User: The target is the flagellar export chaperone FliS, from an unclassified Desulfotomaculum.

Target sequence: MVKEQITSYAQNKVTTAPPEKLVLMLYEEALNFIAQAKQALEAGNLAKTNYFLGCSQKILNELRASLNFEAGEIAFNLERIYEYLNFRLMQANVKKDAKVLTEVVELLTEIKGAWAKSACKLSS

Starting minibinder: SDEEFVRKLSKAVSIIKNQEDLSEEEKRRRIYYLANFFYDAAVAESGGTEEDRERFRRLVRAVFREYGLEYED

Predicted structure:
């Protein structure tokens, strides 16, 4: 239910937003889900942990699917980075390890920042 | 800025270097992908001149050297 509503909302934003804004929104949603998963894990709520990590992994898959490989090596490098982050999210869920979730958040935050700055410069 | 680029890359390299579950070869591979991404993003942000490319390659090499790594030319 919540997953379907979030996906539908993201799809509606895609039809009305520039591509670079869509990617930024996906980064923000993934970070939000990982933060909620970490909070649930620290509270011992494994059902919510599993749910939010699943949501975040779906967002990372959407980011991977949105890559434009005509942009050159940056798209290939991003694909490998997204693959790595998904793997670490899976490991964090299997091991119930909040430290791994913190590492994923830190990496994804830096990636988002670099991406946002490069996209904004292209528009100006 | 150069400082911001070095901070972002150093943070990312540190996170990967401190992984407990990856071989040293896997760490190097993941660090390489991140470095190339941050390099490409920084060059695009700065306007893409050859001077900018050389500038950011030097910064990547400096960060790599700090962590005992070599960046491929």
């Amino acid at each position: 239910m919540v997953k379907e509503q979030i996906t539908s909302y993201a799809q509606n934003k895609v039809t009305t937003a520039p591509p670079e804004k869509l990617v930024l929104m996906l980064y923000e949603e993934a970070l939000n889900f990982i933060a909620q998963a970490k909070q649930a894990l620290e509270a011992g709520n494994l059902a919510k942990t599993n749910y939010f990590l699943g949501c975040s992994q779906k967002i990372l898959n959407e980011l991977r699917a949105s890559l434009n490989f005509e942009a050159g090596e940056i798209a290939f490098n991003l694909e490998r980075i997204y693959e790595y982050l998904n793997f670490r999210l899976m490991q964090a869920n299997v091991k119930k390890d909040a430290k791994v979730l913190t590492e994923v958040v830190e990496l994804l935050t830096e990636i988002k920042g670099a991406w946002a700055k490069s996209a904004c410069k292209l528009s100006s | 800025s150069d400082e911001e680029f070095v901070r972002k890359l150093s943070k990312a390299v540190s996170i990967i270097k401190n992984q407990e579950d990856l071989s040293e070869e896997e760490k190097r591979r993941r660090i390489y992908y991140l470095a190339n991404f941050f390099y490409d993003a920084a060059v695009a942000e700065s306007g893409g001149t050859e001077e900018d490319r050389e500038r950011f390659r030097r910064l990547v090499r400096a960060v790599f050297r700090e962590y005992g790594l070599e960046y491929e030319d």

All structures and effects here are computed predictions about the interface, not measurements.

What does A12S, in the binder's first helix, do?

Model: The modelled interaction gets much stronger, and this variant becomes the template for further swaps. A12 only grazes target L107, while serine brushes both L107 and E110. Elsewhere, binder L22 gains contact with target F87, and binder Q19 loses its hydrogen bond to target R88. These small shifts don't explain so large a gain.

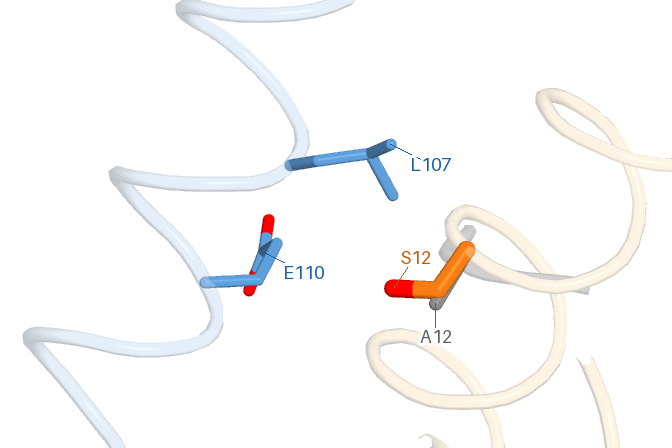
A12S beside target L107 and E110, with the old side chain gray, the new one orange and target residues blue. These views use one predicted model apiece and draw its polar contacts as dashes; a bond that most other predictions lack is treated as absent in the text.

User: What about D21N, in the loop after that helix?

Model: It is predicted to be strongly deleterious, so D21 stays. The aspartate forms salt bridges with target R88 and K95 and a hydrogen bond with Q91, whereas asparagine merely skims them. Binder L22 also loses target F87. With the shape nearly unchanged, the negative charge is probably what suits this basic patch.

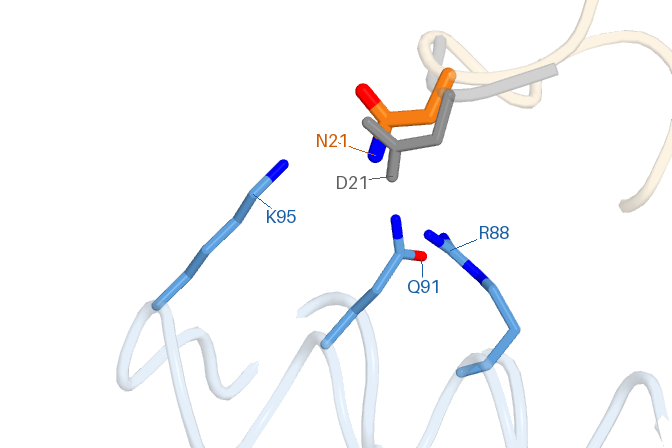
D21N with target R88, Q91 and K95.

User: And V43G, in the second helix?

Model: The modelled interaction gets much weaker, and the template keeps valine. Neither residue holds a steady contact with the target, although contacts shift around the binder's loop. Glycine is a poor helix former and removes a hydrophobic side chain, so the cost may lie in the binder's own fold.

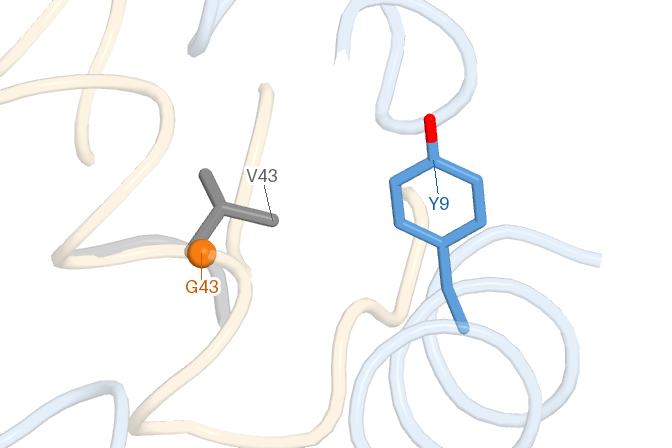
V43G, shown with target Y9.

User: What happens with Q19A in the loop?

Model: This swap is predicted to be beneficial and joins A12S in the template. Glutamine hydrogen-bonds to target Y84 and rests against R88, while alanine only lightly meets these and E103. Binder E20 gains a backbone hydrogen bond to R88, as binder D21 gives up its salt bridge there. A smaller side chain may let the loop settle more comfortably.

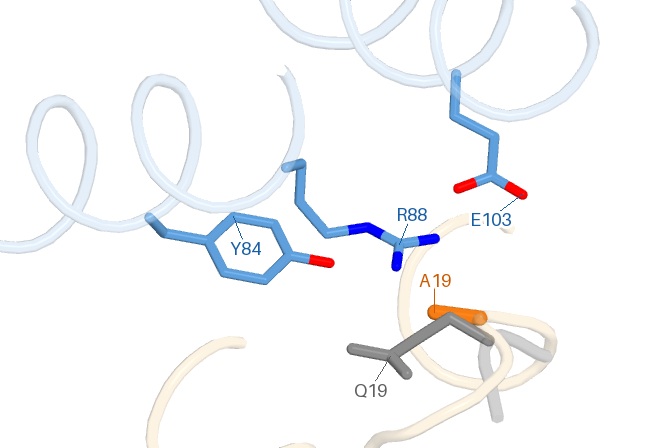
Q19A near target Y84, R88 and E103.

User: How does R7Y/L22F fare, in the first helix and loop?

Model: The pair is predicted to be neutral and is not kept. R7's salt bridge to target E110 disappears, and tyrosine finds no lasting partner. Phenylalanine extends L22's contact with target Y84 to F87, R88 and Q91, but binder E20 loses its backbone bond to R88. The swaps could offset each other, or each could matter little.

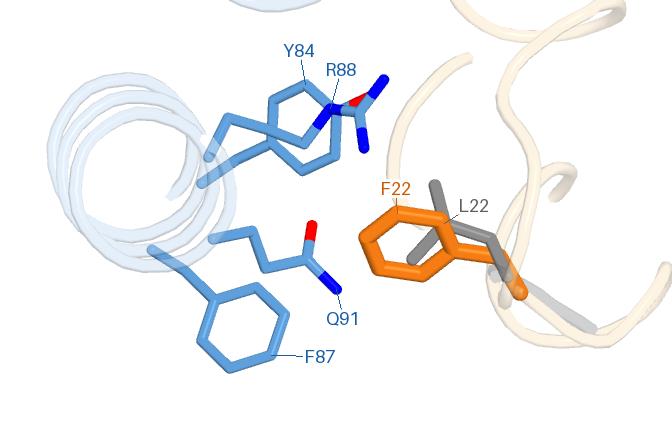
L22F with target Y84, F87, R88 and Q91.

User: What does R30L do in the second helix?

Model: The modelled interaction is about the same, so R30 remains. Arginine and leucine both lie against target Y84, suggesting that the ring needs only a stretch of hydrocarbon to lean on, which either can supply.

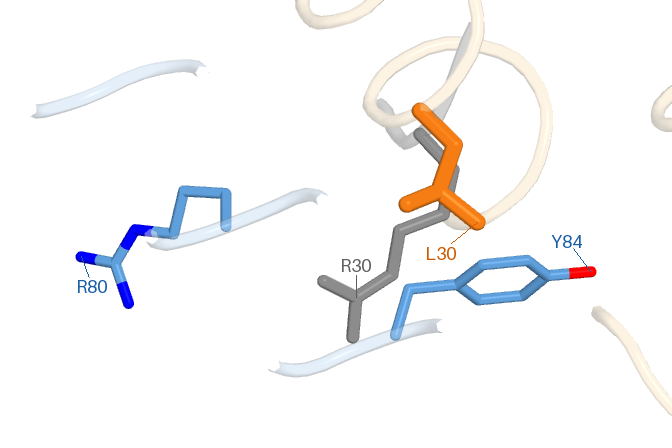
R30L beside target R80 and Y84.

User: And I15M, in the first helix?

Model: It is predicted to destabilize the complex and is dropped. Isoleucine sits against target E103, E106 and L107, but methionine keeps only E103. Binder R7 and K11 lose their salt bridges to target E110, although new ones form elsewhere. A long, flexible chain seems to fit this spot less well than a compact, branched one.

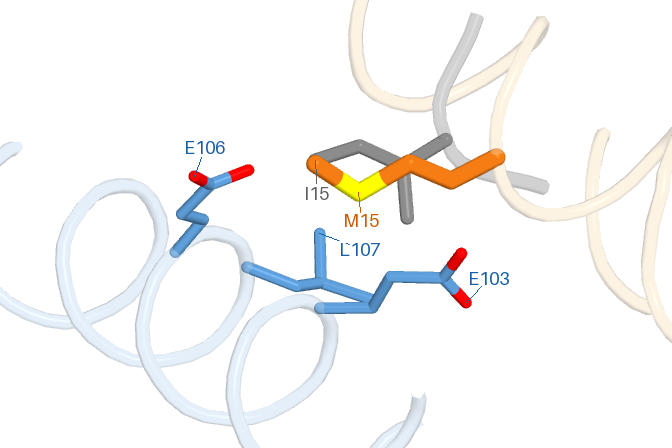
I15M with target E103, E106 and L107.

User: What about I15V?

Model: The predicted effect is neutral, and the template retains I15. Valine preserves the contacts with target E103, E106 and L107, while binder K11 moves its salt bridge from E110 to E106. Like isoleucine, valine branches close to the backbone, which may matter more here than length.

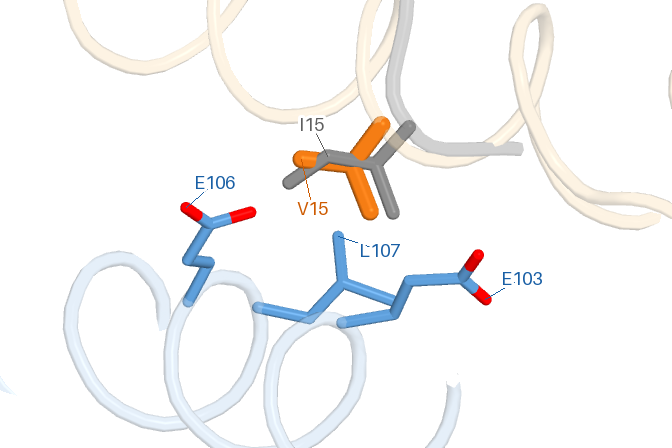
I15V with target E103, E106 and L107.

User: How does E20P affect things in the loop?

Model: The modelled interaction weakens, so E20 stays. Glutamate forms a salt bridge with target K99 and a backbone hydrogen bond to R88, though it lies near the like-charged D97. Proline loses these and just grazes E103. Binder D21 regains its bridge to R88, but that apparently can't offset the lost bonds or proline's constraint on the backbone.

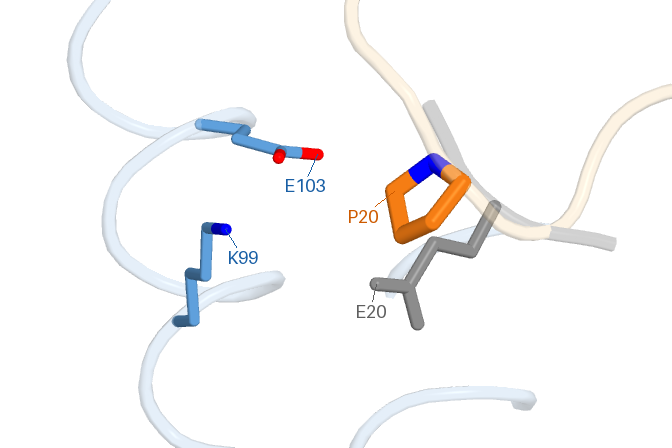
E20P near target K99 and E103.

User: What comes of S12F in the first helix?

Model: This variant is predicted to be deleterious, and serine is retained. Where serine brushes target L107 and E110, phenylalanine presses on both and on E106. Binder R7 and K11 lose their bridges to E110, which binder K8 takes up. The ring probably crowds the neighboring side chains, so more contact need not mean a better fit.

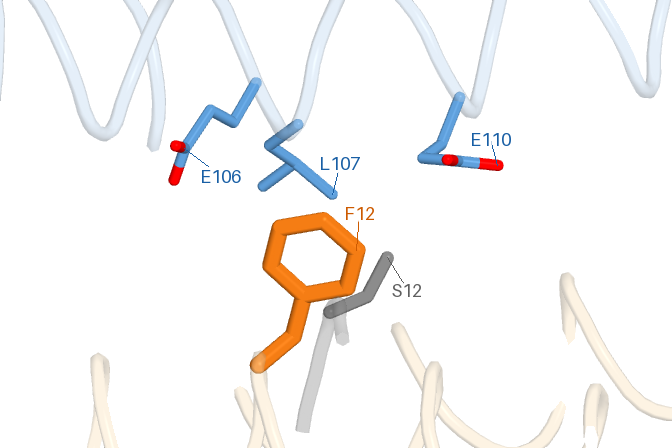
S12F with target E106, L107 and E110.

User: And R7E, reversing a charge on that helix?

Model: The modelled interaction is essentially unchanged, and the swap is not adopted. R7's salt bridge to target E110 goes, and glutamate makes no steady contact. However, binder K8 pairs with E110 and binder E4 with target K117. Together with R7Y/L22F, this suggests that R7's bridge is replaceable.

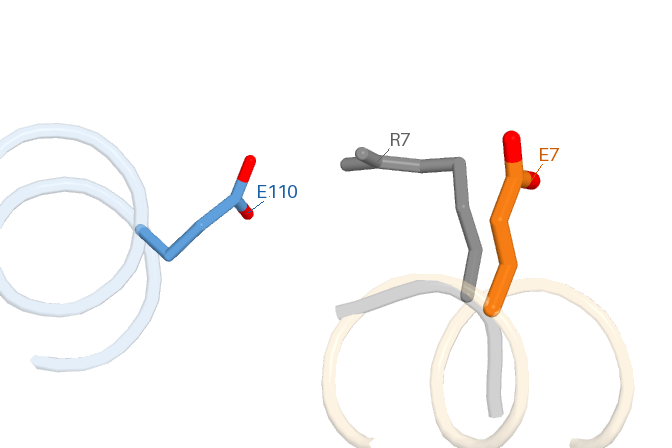
R7E near target E110.

User: What does K8E/I16A, both in the first helix, do?

Model: It is predicted to destabilize the complex greatly, so the template stands. K8 only skims the target around E110 and K117, whereas glutamate forms a salt bridge with K117. Alanine gives up I16's contact with target Y84, and binder R7 loses its bridge to E110. Losing hydrophobic contact with Y84 is a plausible cause, but neither swap is tested alone.

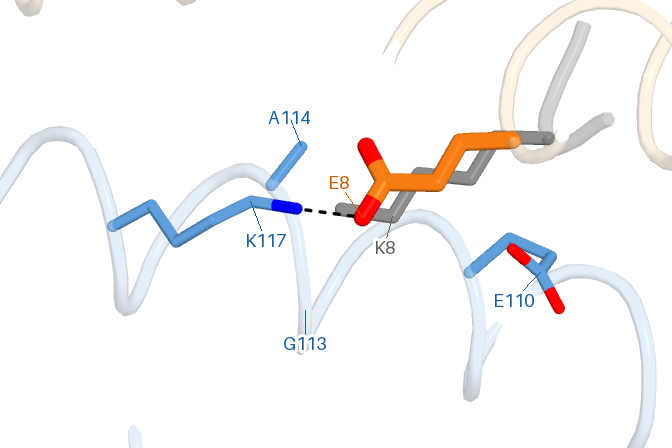
K8E with target E110, G113, A114 and K117.

User: What about A44E, late in the second helix?

Model: The prediction is neutral, leaving A44 in place. Alanine lightly touches target S118, K121 and L122, and glutamate hydrogen-bonds to S118. At the rim of the site, such a bond may be worth little more than the bonds to water it replaces.

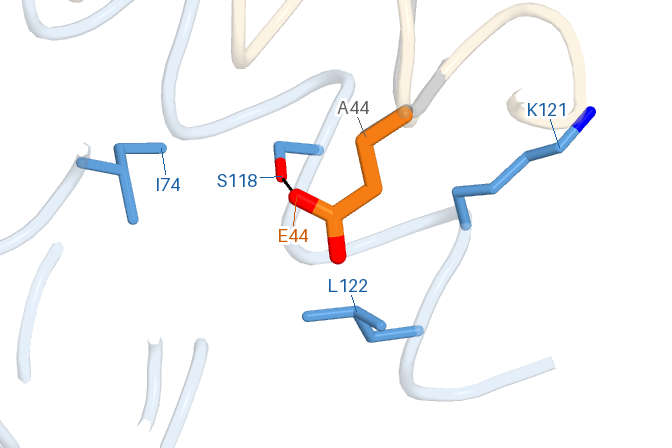
A44E with target I74, S118, K121 and L122.

User: How does K11Y fare in the first helix?

Model: The modelled interaction holds steady, and K11 is kept. Lysine lies along target E106 and E110, forming a salt bridge with E110. Tyrosine covers the same residues and hydrogen-bonds to E106, while binder R7 loses its own bridge. A neutral hydrogen-bond donor seems able to stand in for the positive charge.

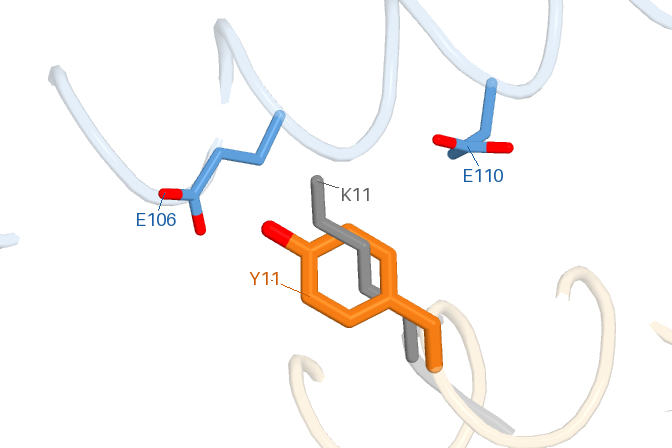
K11Y beside target E106 and E110.

User: And F37W, in the middle of the second helix?

Model: It is predicted to be deleterious, so F37 remains. Phenylalanine nestles among target I74, L78, I81, I111 and A114. Tryptophan keeps these and reaches W115, but binder A41 loses contact with A114. This hydrophobic pocket may already be full, with the larger ring nudging the helix away.

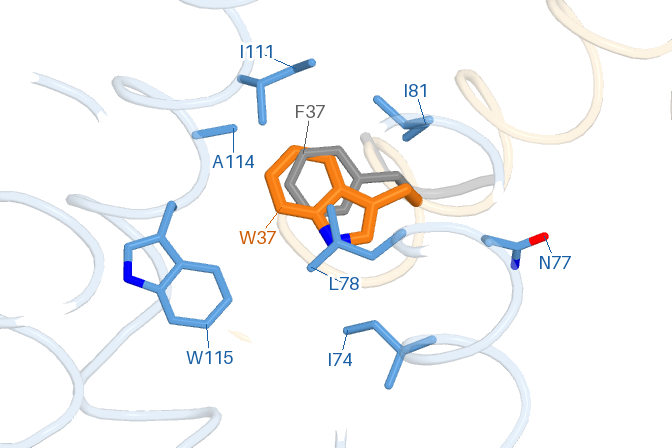
F37W among target I74, N77, L78, I81, I111, A114 and W115.

User: What happens with K11E in the first helix?

Model: The modelled interaction gets weaker, and the swap is discarded. Lysine's contacts with target E106 and E110 give way to a negative charge close to E110, and binder R7's bridge is lost too. Since tyrosine is tolerated despite losing the same bridges, repulsion and lost packing are the likelier causes.

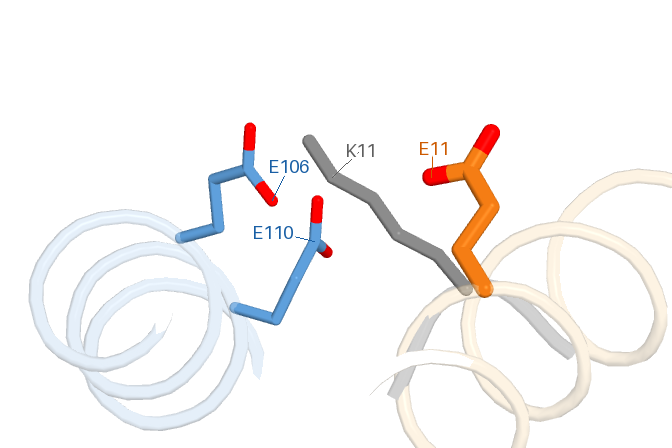
K11E near target E106 and E110.

User: What does L34I/D40L do in the second helix?

Model: The pair is predicted to stabilize the complex, and both swaps enter the template. Isoleucine keeps L34's contacts with target I81 and I111. D40 rests on target I74, and leucine reaches both I74 and E73. Replacing an acid beside a hydrophobic residue and a glutamate makes chemical sense, but the gain can't be assigned to either swap alone.

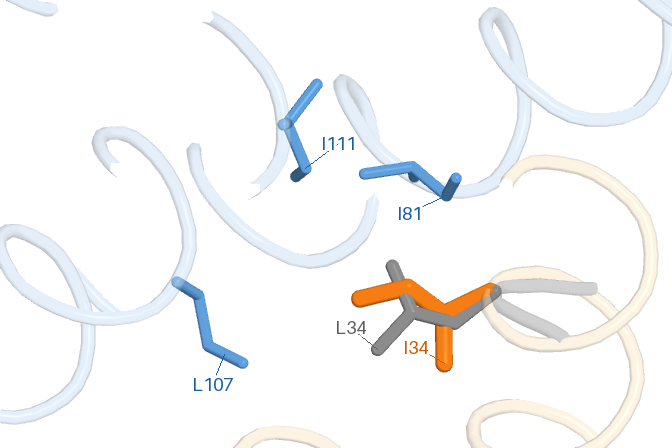
L34I with target I81, L107 and I111.

User: And A19Y/E45Y, in the loop and second helix?

Model: This variant is predicted to be strongly deleterious and is not carried forward. In the template, A19 grazes target Y84, R88 and E103, and E45 lies against target K117. With the tyrosines, no reliable bound arrangement emerges, so their contacts are unknown. Crowding at position 19 would fit the benefit of Q19A, but E45Y could also be responsible.

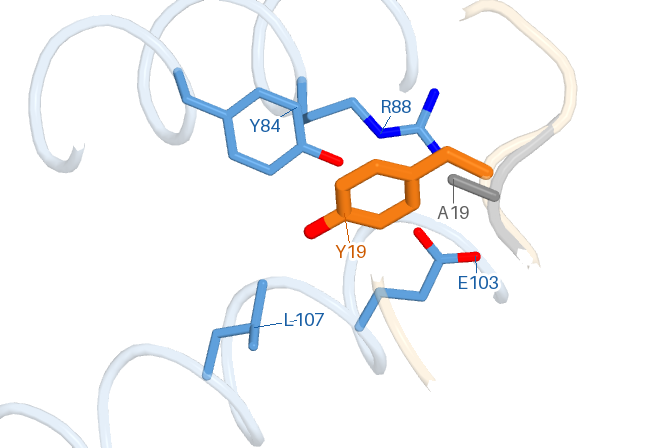
A19Y laid onto the template's pose, with target Y84, R88, E103 and L107.

User: Which design comes out best, and what does this target want from a binder?

Model: The best is A12S/Q19A/L34I/D40L, with a confidently modelled interface and a predicted interaction much stronger than the starting design's.

Final sequence: SDEEFVRKLSKSVSIIKNAEDLSEEEKRRRIYYIANFFYLAAVAESGGTEEDRERFRRLVRAVFREYGLEYED

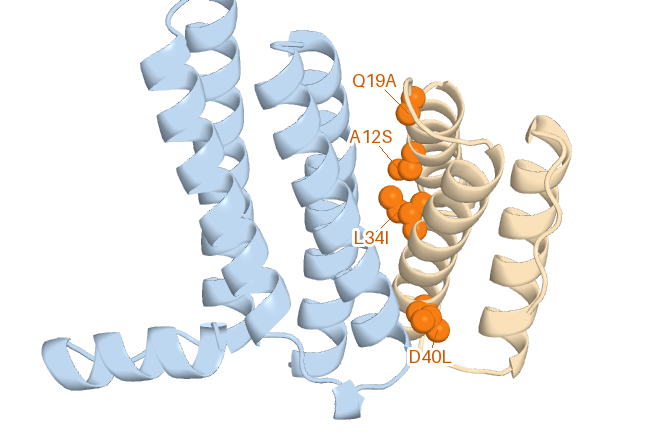
The final complex, with the target pale blue, the binder pale orange and side chains that differ from the start as orange spheres.

The predictions favor a snug hydrophobic center on the binder's second helix. F37 fills the pocket around target I74, L78, I81 and I111, flanked by I34, F38 and L40, with I34 and L40 supported only as a pair. Binder I16, L22 and R30 cover target Y84.

On the first helix, they favor serine at 12, isoleucine or valine at 15 against target L107, and lysine or tyrosine at 11 facing target E106 and E110. In the loop, they favor alanine at 19 and acidic residues at 20 and 21, near the target's basic R88, K95 and K99. Positions 7, 30 and 44 appear more forgiving.

They disfavor bulkier rings at 12 and 37, methionine at 15, an acid at 11, proline at 20, removing the charge at 21, and glycine at 43, even though that position has no steady contact with the target.